Changing a minibinder against a bacterial RNA 2',3'-cyclic phosphodiesterase

The target was a bacterial RNA 2',3'-cyclic phosphodiesterase.

Target sequence: MRLFIAIDLPEDWKRLLAQPETSIGWLGRGVKWVDPHSTHLTLKFLGEVEEKMLPDIQAGMATACREVESFSMQLKGTGVFPNAKMPRVYWVGIDAPPNLMTLQARIEQEMETLGFEKEERAFKPHLTLARIKDPAGKQRMTEALLSYKIESGAVTVRETLLMRSHLSSEGARYEAMWRCPLGTPATS

Starting binder sequence: SRRRRRFRRILRALARYSPGLSDGELRFIARRYERRGGDINPNDLDDEQWEIVRDVIAALEAAE

Modelled complex:
Amino acid sequence: MRLFIAIDLPEDWKRLLAQPETSIGWLGRGVKWVDPHSTHLTLKFLGEVEEKMLPDIQAGMATACREVESFSMQLKGTGVFPNAKMPRVYWVGIDAPPNLMTLQARIEQEMETLGFEKEERAFKPHLTLARIKDPAGKQRMTEALLSYKIESGAVTVRETLLMRSHLSSEGARYEAMWRCPLGTPATS
Amino acid sequence: SRRRRRFRRILRALARYSPGLSDGELRFIARRYERRGGDINPNDLDDEQWEIVRDVIAALEAAE
């Protein structure tokens, strides 16, 4: 099974993430815009995993999630990887308290004990909007993207998902295998 | 060994053409590309990963 650990996005965020293509996509060619309904905030890619490992993965997720209180996050601005002069990826940022970084780090730690290699690069929470094959001729679109104002209301993150990818000639389909709640504040 | 050098070359190419992918994703793609002798089943990858692999293959072939 092909698995990853993620935070799901609310439907109004998916609508917001669709707007940049409509507004600025006409400024250039050779850009592959991501379907927002396929978008998740990925915390850990697990790769190909044997079904017998599911109980251990779920237990590790529960350990990591239980120690992190639910938190609010919101969309925060736009960006380009690696840089505006050589654009490869257009993205939207995430503004969140330290809980998000702590959650990702704890998931990494628990998955490492199960044999999943740790990331060497720092976790940079973002949502991919588009990928660019050829950065030539993208200056106007990149400037428009970096000036594009995107704002959301705050969303409360209460759980993580164990996600499965079903890949076929018709594309990817995503299934939530299991939902792992975060810790709740002690008071009601 | 020659296999380890090829694997590292593939990883560097993937990282350059897709700076948004995680290390785990890069390793997954590179292992499948190497294991299949420089070929990848598109059904093993999502649309983003598949497009990145096509770009890497094109770049590696142009360098030869």
């Amino acid at each position: 099974m092909r698995l990853f650990i993620a935070i799901d996005l609310p439907e109004d965020w998916k609508r917001l993430l669709a707007q940049p293509e409509t507004s600025i996509g006409w400024l250039g060619r050779g850009v592959k815009w991501v379907d927002p309904h396929s978008t998740h905030l990925t915390l850990k890619f697990l790769g190909e995993v044997e079904e017998k490992m599911l109980p251990d993965i779920q237990a590790g997720m529960a350990t990591a999630c239980r120690e992190v209180e639910s938190f609010s996050m919101q969309l925060k601005g736009t960006g380009v990887f690696p840089n505006a002069k050589m654009p490869r990826v257009y993205w939207v940022g995430i503004d969140a308290p330290p809980n998000l970084m702590t959650l990702q780090a704890r998931i990494e730690q628990e998955m490492e004990t199960l044999g999943f290699e740790k990331e060497e690069r720092a976790f940079k929470p973002h949502l991919t909007l588009a990928r660019i094959k050829d950065p030539a001729g993208k200056q106007r679109m990149t400037e428009a993207l970096l000036s594009y104002k995107i704002e959301s209301g705050a969303v409360t993150v209460r759980e993580t998902l164990l996600m499965r990818s079903h890949l076929s000639s018709e594309g990817a389909r995503y299934e939530a295998m299991w939902r792992c709640p975060l810790g709740t504040p002690a008071t009601s | 060994s020659r296999r380890r050098r090829r694997f590292r070359r593939i990883l560097r190419a993937l990282a350059r053409y897709s700076p948004g992918l995680s290390d785990g994703e890069l390793r997954f793609i590179a292992r499948r590309y190497e294991r299949r002798g420089g070929d990848i089943n598109p059904n093993d990858l999502d649309d983003e990963q598949w497009e990145i692999v096509r770009d890497v293959i094109a770049a590696l072939e142009a360098a030869e």

All structures and binding outcomes here are computed predictions, with no measured affinities behind them.

1. The starting binder served as the first working design, the best so far against which a mutant is compared. This mutant carried P19->I and L21->T in the loop between helices 1 and 2. P19 had rested against the target's F81, R88 and V89, and both residues had made backbone hydrogen bonds to its R121. The modelled interaction got weaker, and the mutant was dropped. It could not be placed reliably on the target. Proline restricts the backbone, so its loss may have loosened the loop, although L21->T could also have been responsible.

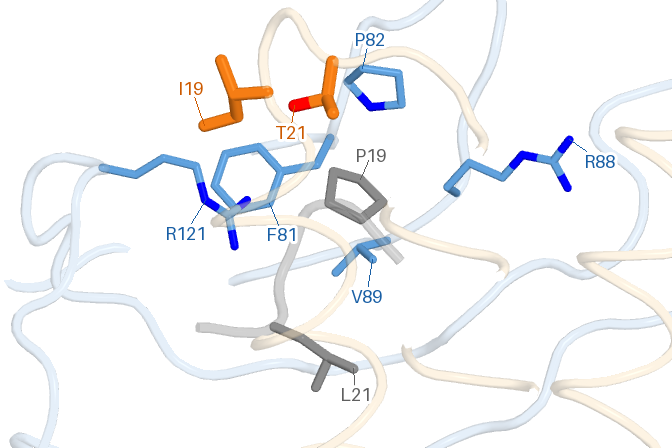
P19->I and L21->T laid onto the earlier pose near the target's F81, R88, V89 and R121, with old side chains gray, new ones orange and target residues blue. These views use one predicted model apiece and draw its polar contacts as dashes; the text counts only contacts that most of the models share.

2. The change F28->Y added a hydroxyl to a ring in helix 2 that lay against the target's R2, F45 and G47. Modelled binding stayed about the same, so the working design kept F28. Tyrosine touched the same residues, while the binder's R27 came near the like-charged K44 of the target. The shared aromatic ring probably did the work in either residue.

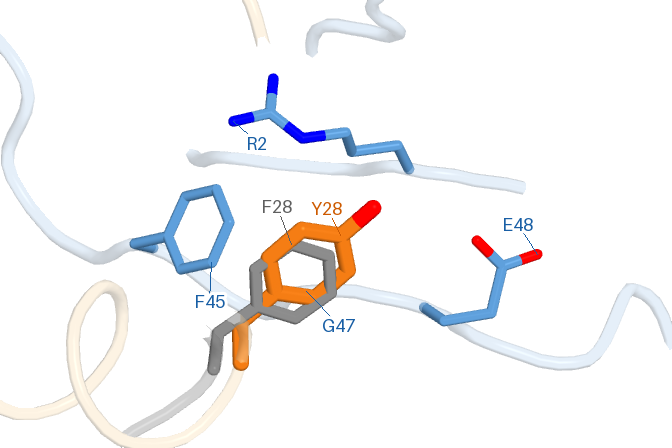
F28->Y with the target's R2, F45, G47 and E48.

3. Next came R32->G in helix 2 and N43->E in the following loop. R32 had formed a salt bridge with the target's E48, while N43 had touched the target's S168 and hydrogen-bonded to the backbone of S169. The pair weakened the modelled interaction and was discarded. No dependable binding geometry emerged. Glycine cannot make the salt bridge and tends to destabilize helices, and glutamate lacks asparagine's side-chain hydrogen-bond donor, so either change could have done the harm.

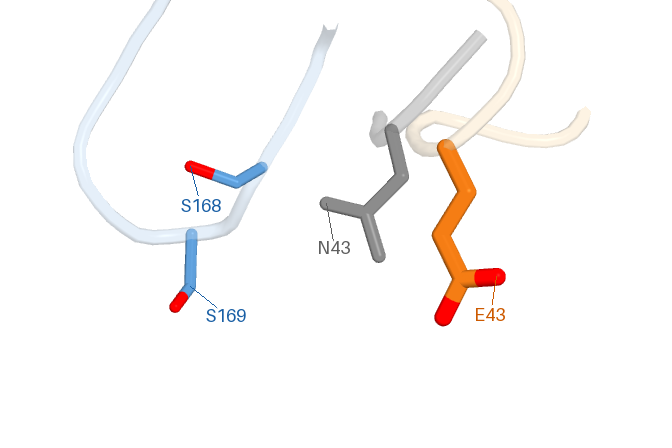
N43->E beside the target's S168 and S169.

4. E48->R reversed a charge in the binder's helix 3, where the glutamate had lain against the target's R131 and formed a salt bridge with it. The modelled interaction was weaker, and the binder's E48 was retained. The mutant's position on the target was uncertain, but repulsion is a likely explanation, since the change would have set one arginine beside another.

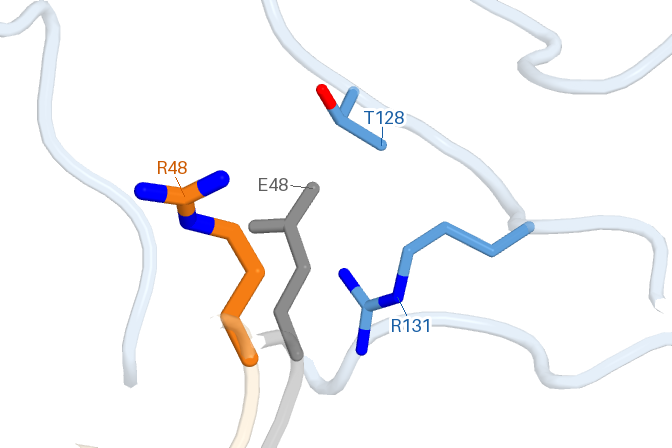
The binder's E48->R with the target's T128 and R131.

5. Two loop positions were altered by P19->D and D44->F. P19 had nestled against the target's F81, R88 and V89, whereas D44 had only grazed its R2 and L167. Again the modelled interaction weakened, leaving the working design as it was. The prediction settled on no clear complex. A carboxylate would be a poor partner for the nonpolar F81 and V89, though the effect of the new phenylalanine could not be separated out.

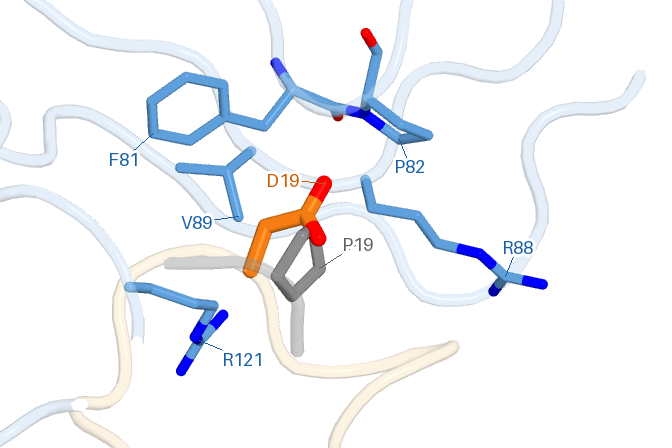
P19->D laid onto the earlier pose, near the target's F81, P82, R88, V89 and R121.

6. This mutant combined G20->D in the first loop with E48->Y in helix 3. G20 had made only faint contact with the target's F81, V89 and H126, and the binder's E48 had paired with the target's R131. The modelled interaction got stronger, and the mutant became the working design. D20 lay against V89 and R131, hydrogen-bonded to T128 and formed its own salt bridge with R131. Y48 leaned on the target's K32 and R131, while the binder's I52 lost contact with R131. Plausibly the aspartate took over the charge pairing and the aromatic ring suited the long, positive side chains, but neither change was tested alone.

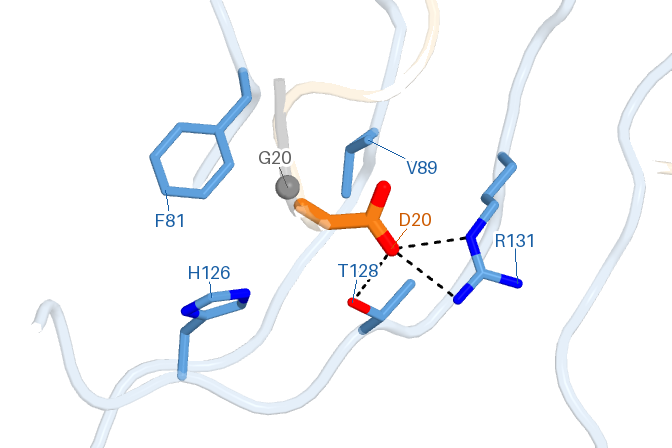
G20->D among the target's F81, V89, H126, T128 and R131.

7. E51->P put a proline within helix 3, replacing a glutamate that in the working design formed a salt bridge with the target's K133. A weaker modelled interaction resulted, and the change was rejected. P51 made no lasting contact with the target, although the binder's S18 gained a hydrogen bond to R131 and I52 touched R131 again. These gains apparently did not make up for the lost charge pair and the strain that proline usually brings to a helix.

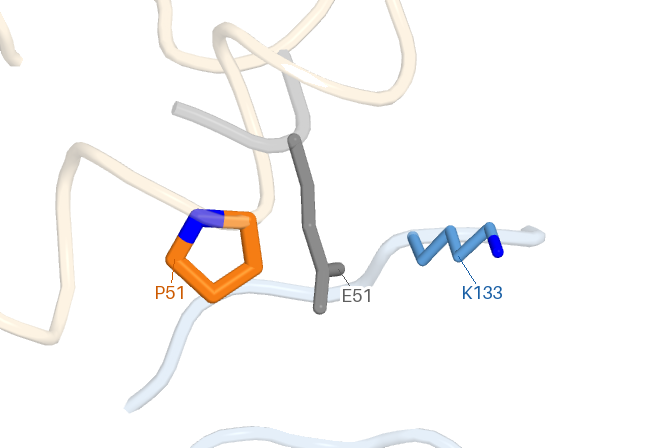
E51->P next to the target's K133.

8. In helix 1, R16->D reversed the charge of a residue that just brushed the target's R88. The modelled interaction was essentially unchanged, and R16 stayed. Aspartate likewise only skimmed R88. The position was probably too peripheral for its charge to matter much.

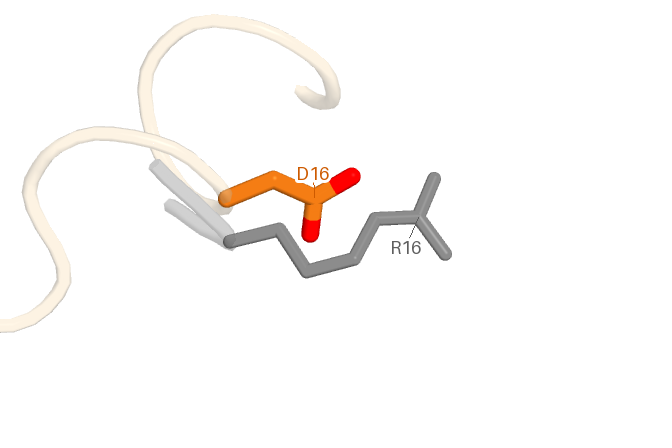
R16->D, with no target residue close enough to be drawn.

9. Helix 2 received F28->I and R32->K. F28 had been lying against the target's R2, F45, G47 and E48, and R32 had formed a salt bridge with that same glutamate. The modelled interaction became far weaker, and neither change was kept. No trustworthy placement was found. Because lysine preserves the positive charge and tyrosine had been tolerated at 28, loss of the flat aromatic ring is the more tempting explanation. The shorter reach of lysine may also have contributed.

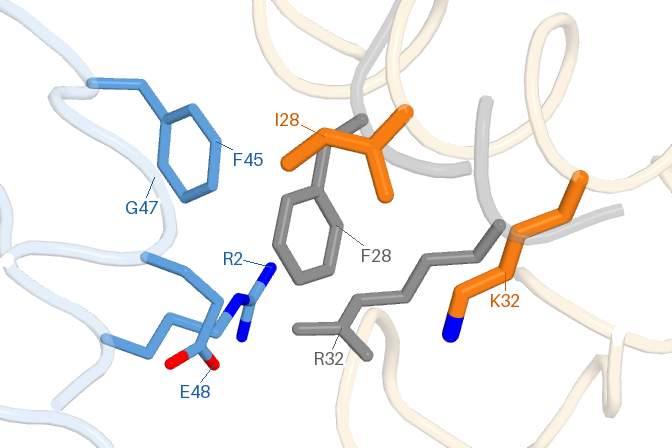
F28->I and R32->K with the target's R2, F45, G47 and E48.

10. D20->E lengthened by one methylene the binder's loop residue that touched the target's V89, hydrogen-bonded to T128 and paired with R131. This weakened the modelled interaction, so aspartate remained. E20 kept the V89 contact and the salt bridge, but lost the hydrogen bond and no longer fitted closely against R131. Charge alone therefore seemed insufficient, and the shorter side chain probably held its carboxylate at a better distance from T128.

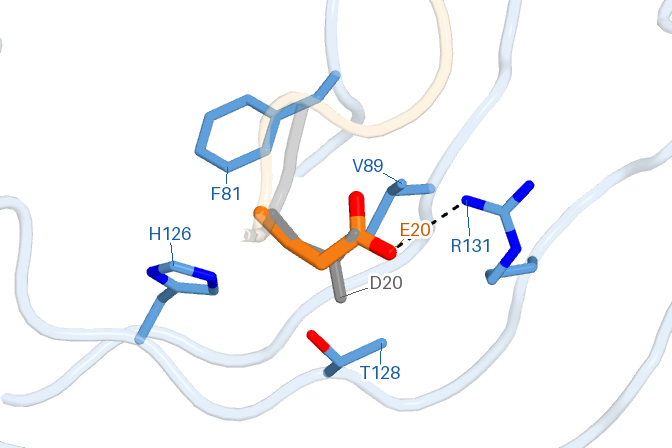
D20->E among the target's F81, V89, H126, T128 and R131.

11. F28->Y was tried again, now with P42->R in the loop before helix 3. F28 had touched the target's R2, F45, G47 and E48, while P42 had no persistent partner. Together they strengthened the modelled interaction, and both passed into the working design. Y28 lay against F45 and G47, R42 lightly touched the target's S168, S169 and G171, and the binder's D46 gained a salt bridge with the target's R2. Replacing proline may have let the loop bring D46 into reach. F28->Y alone had made little difference, which points toward R42 or the combination, although that test used an earlier design.

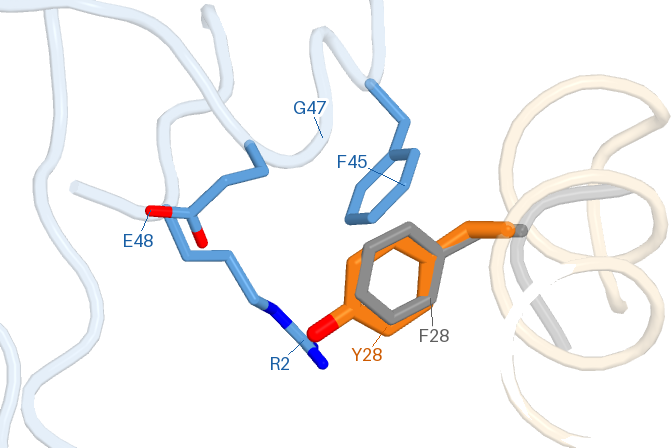
F28->Y shown with the target's R2, F45, G47 and E48.

12. G24->H and E25->F introduced rings near the start of helix 2. The backbone of G24 had hydrogen-bonded to the target's E119, and E25 had rested on its F45. The modelled interaction was much weaker, and the mutant was set aside. Its binding arrangement could not be predicted with confidence. There may have been no room for a side chain at 24 or for a bulky ring at 25, and the paired changes could not distinguish these possibilities.

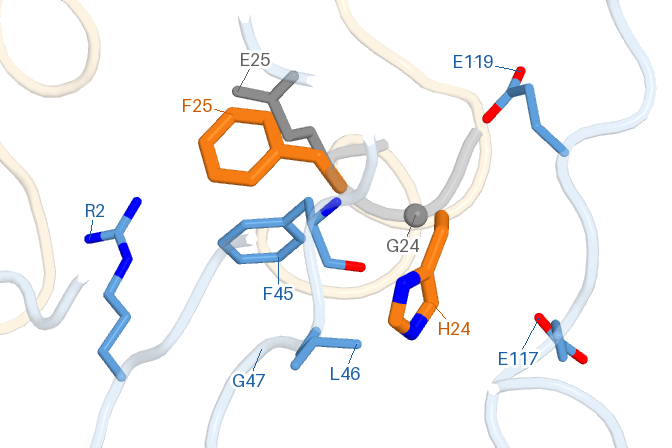
G24->H and E25->F near the target's R2, F45, G47, E117 and E119.

13. P19->V was made alone, at the loop position that sat against the target's F81, R88 and V89. The modelled interaction weakened, and proline was kept. Valine still touched F81 and V89 but not R88. Elsewhere, the binder's S18 gained a backbone hydrogen bond to R121, R27 hydrogen-bonded to the backbone of the target's E117 and approached its like-charged K44, and R31 lost its salt bridge with E117. These shifts suggest that proline helped position the neighboring segment, which would also fit the mutants carrying isoleucine or aspartate here.

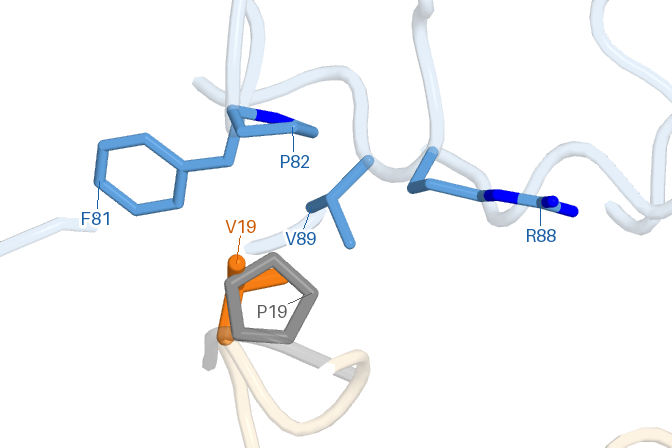
P19->V with the target's F81, P82, R88 and V89.

14. R6->L replaced a residue in the arginine-rich start of helix 1 that had no regular contact with the target. The modelled interaction grew stronger, and this mutant became the working design. Leucine made no sustained contact either, so the interface does not explain the gain. It may have stabilized the binder's own fold by easing the crowding of positive charges.

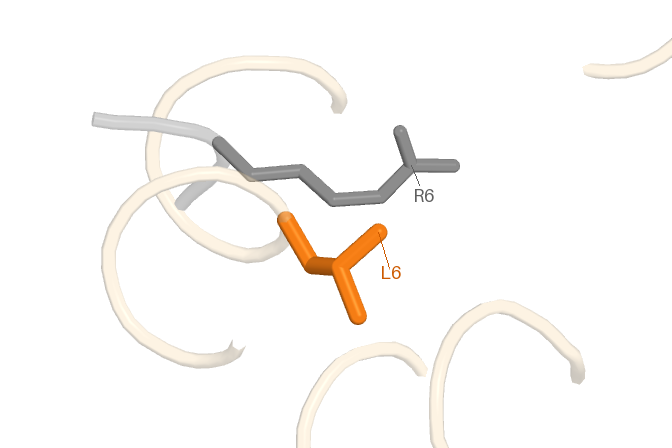
R6->L, with no target residue near enough to be shown.

15. D47->P at the start of helix 3 was paired with E64->Q at the binder's C terminus. D47 had grazed the target's G171 and A172, and E64 had stayed clear of the interface. The modelled interaction held about level, and the changes were not adopted. P47 settled against G171 and Q64 found no partner, while the binder's D20 lost a contact with F81 and Y28 lost one with R2. Proline is often tolerated in a helix's first turn, which may explain the contrast with E51->P.

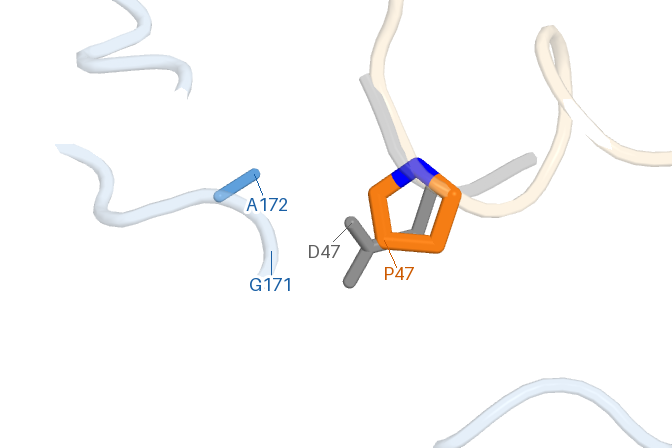
D47->P beside the target's G171 and A172.

The best design overall was mutant 14, which carried R6->L, G20->D, F28->Y, P42->R and E48->Y. Its modelled interaction was far stronger than that of the starting binder, and its interface was predicted with confidence.

Final binder sequence: SRRRRLFRRILRALARYSPDLSDGELRYIARRYERRGGDINRNDLDDYQWEIVRDVIAALEAAE

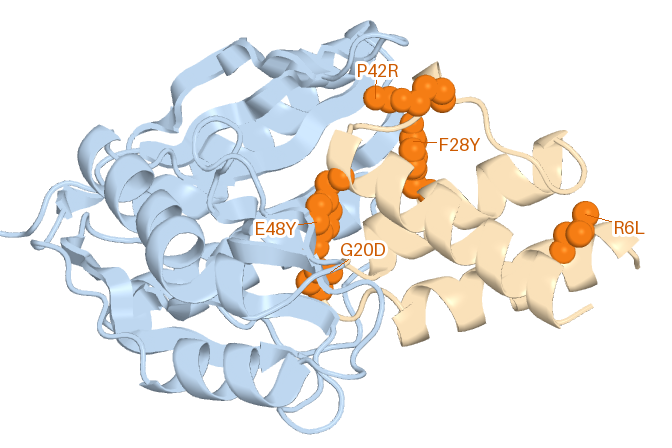
The whole final complex, with the target pale blue, the binder pale orange and the side chains that differ from the start as orange spheres.

In the binder's first loop, the predictions favored proline at 19 against the target's F81, R88 and V89, and aspartate at 20 to hydrogen-bond with T128. In helix 2 they favored an aromatic ring at 28 over the target's F45 and G47. The retained G24 and E25 lay by the target's E119 and F45, while the binder's D23 paired with the target's R121, and its R27 and R31 with E117.

Beyond helix 2, the final model placed the binder's N43 at the target's S168 and S169, and D46 and Q49 at its R2. The positive patch formed by the target's K32, R131 and K133 was met by the binder's aromatic Y48, nonpolar I52 and acidic E51 and D55. Leucine at 6 was also favored, as was arginine at 42 when introduced with Y28.

The predictions disfavored valine at binder position 19, a longer acid at 20, arginine at 48 and proline at 51. Less certainly, because the changes came in pairs, they argued against bulky rings at 24 and 25, loss of the ring at 28, and replacement of R32 or N43.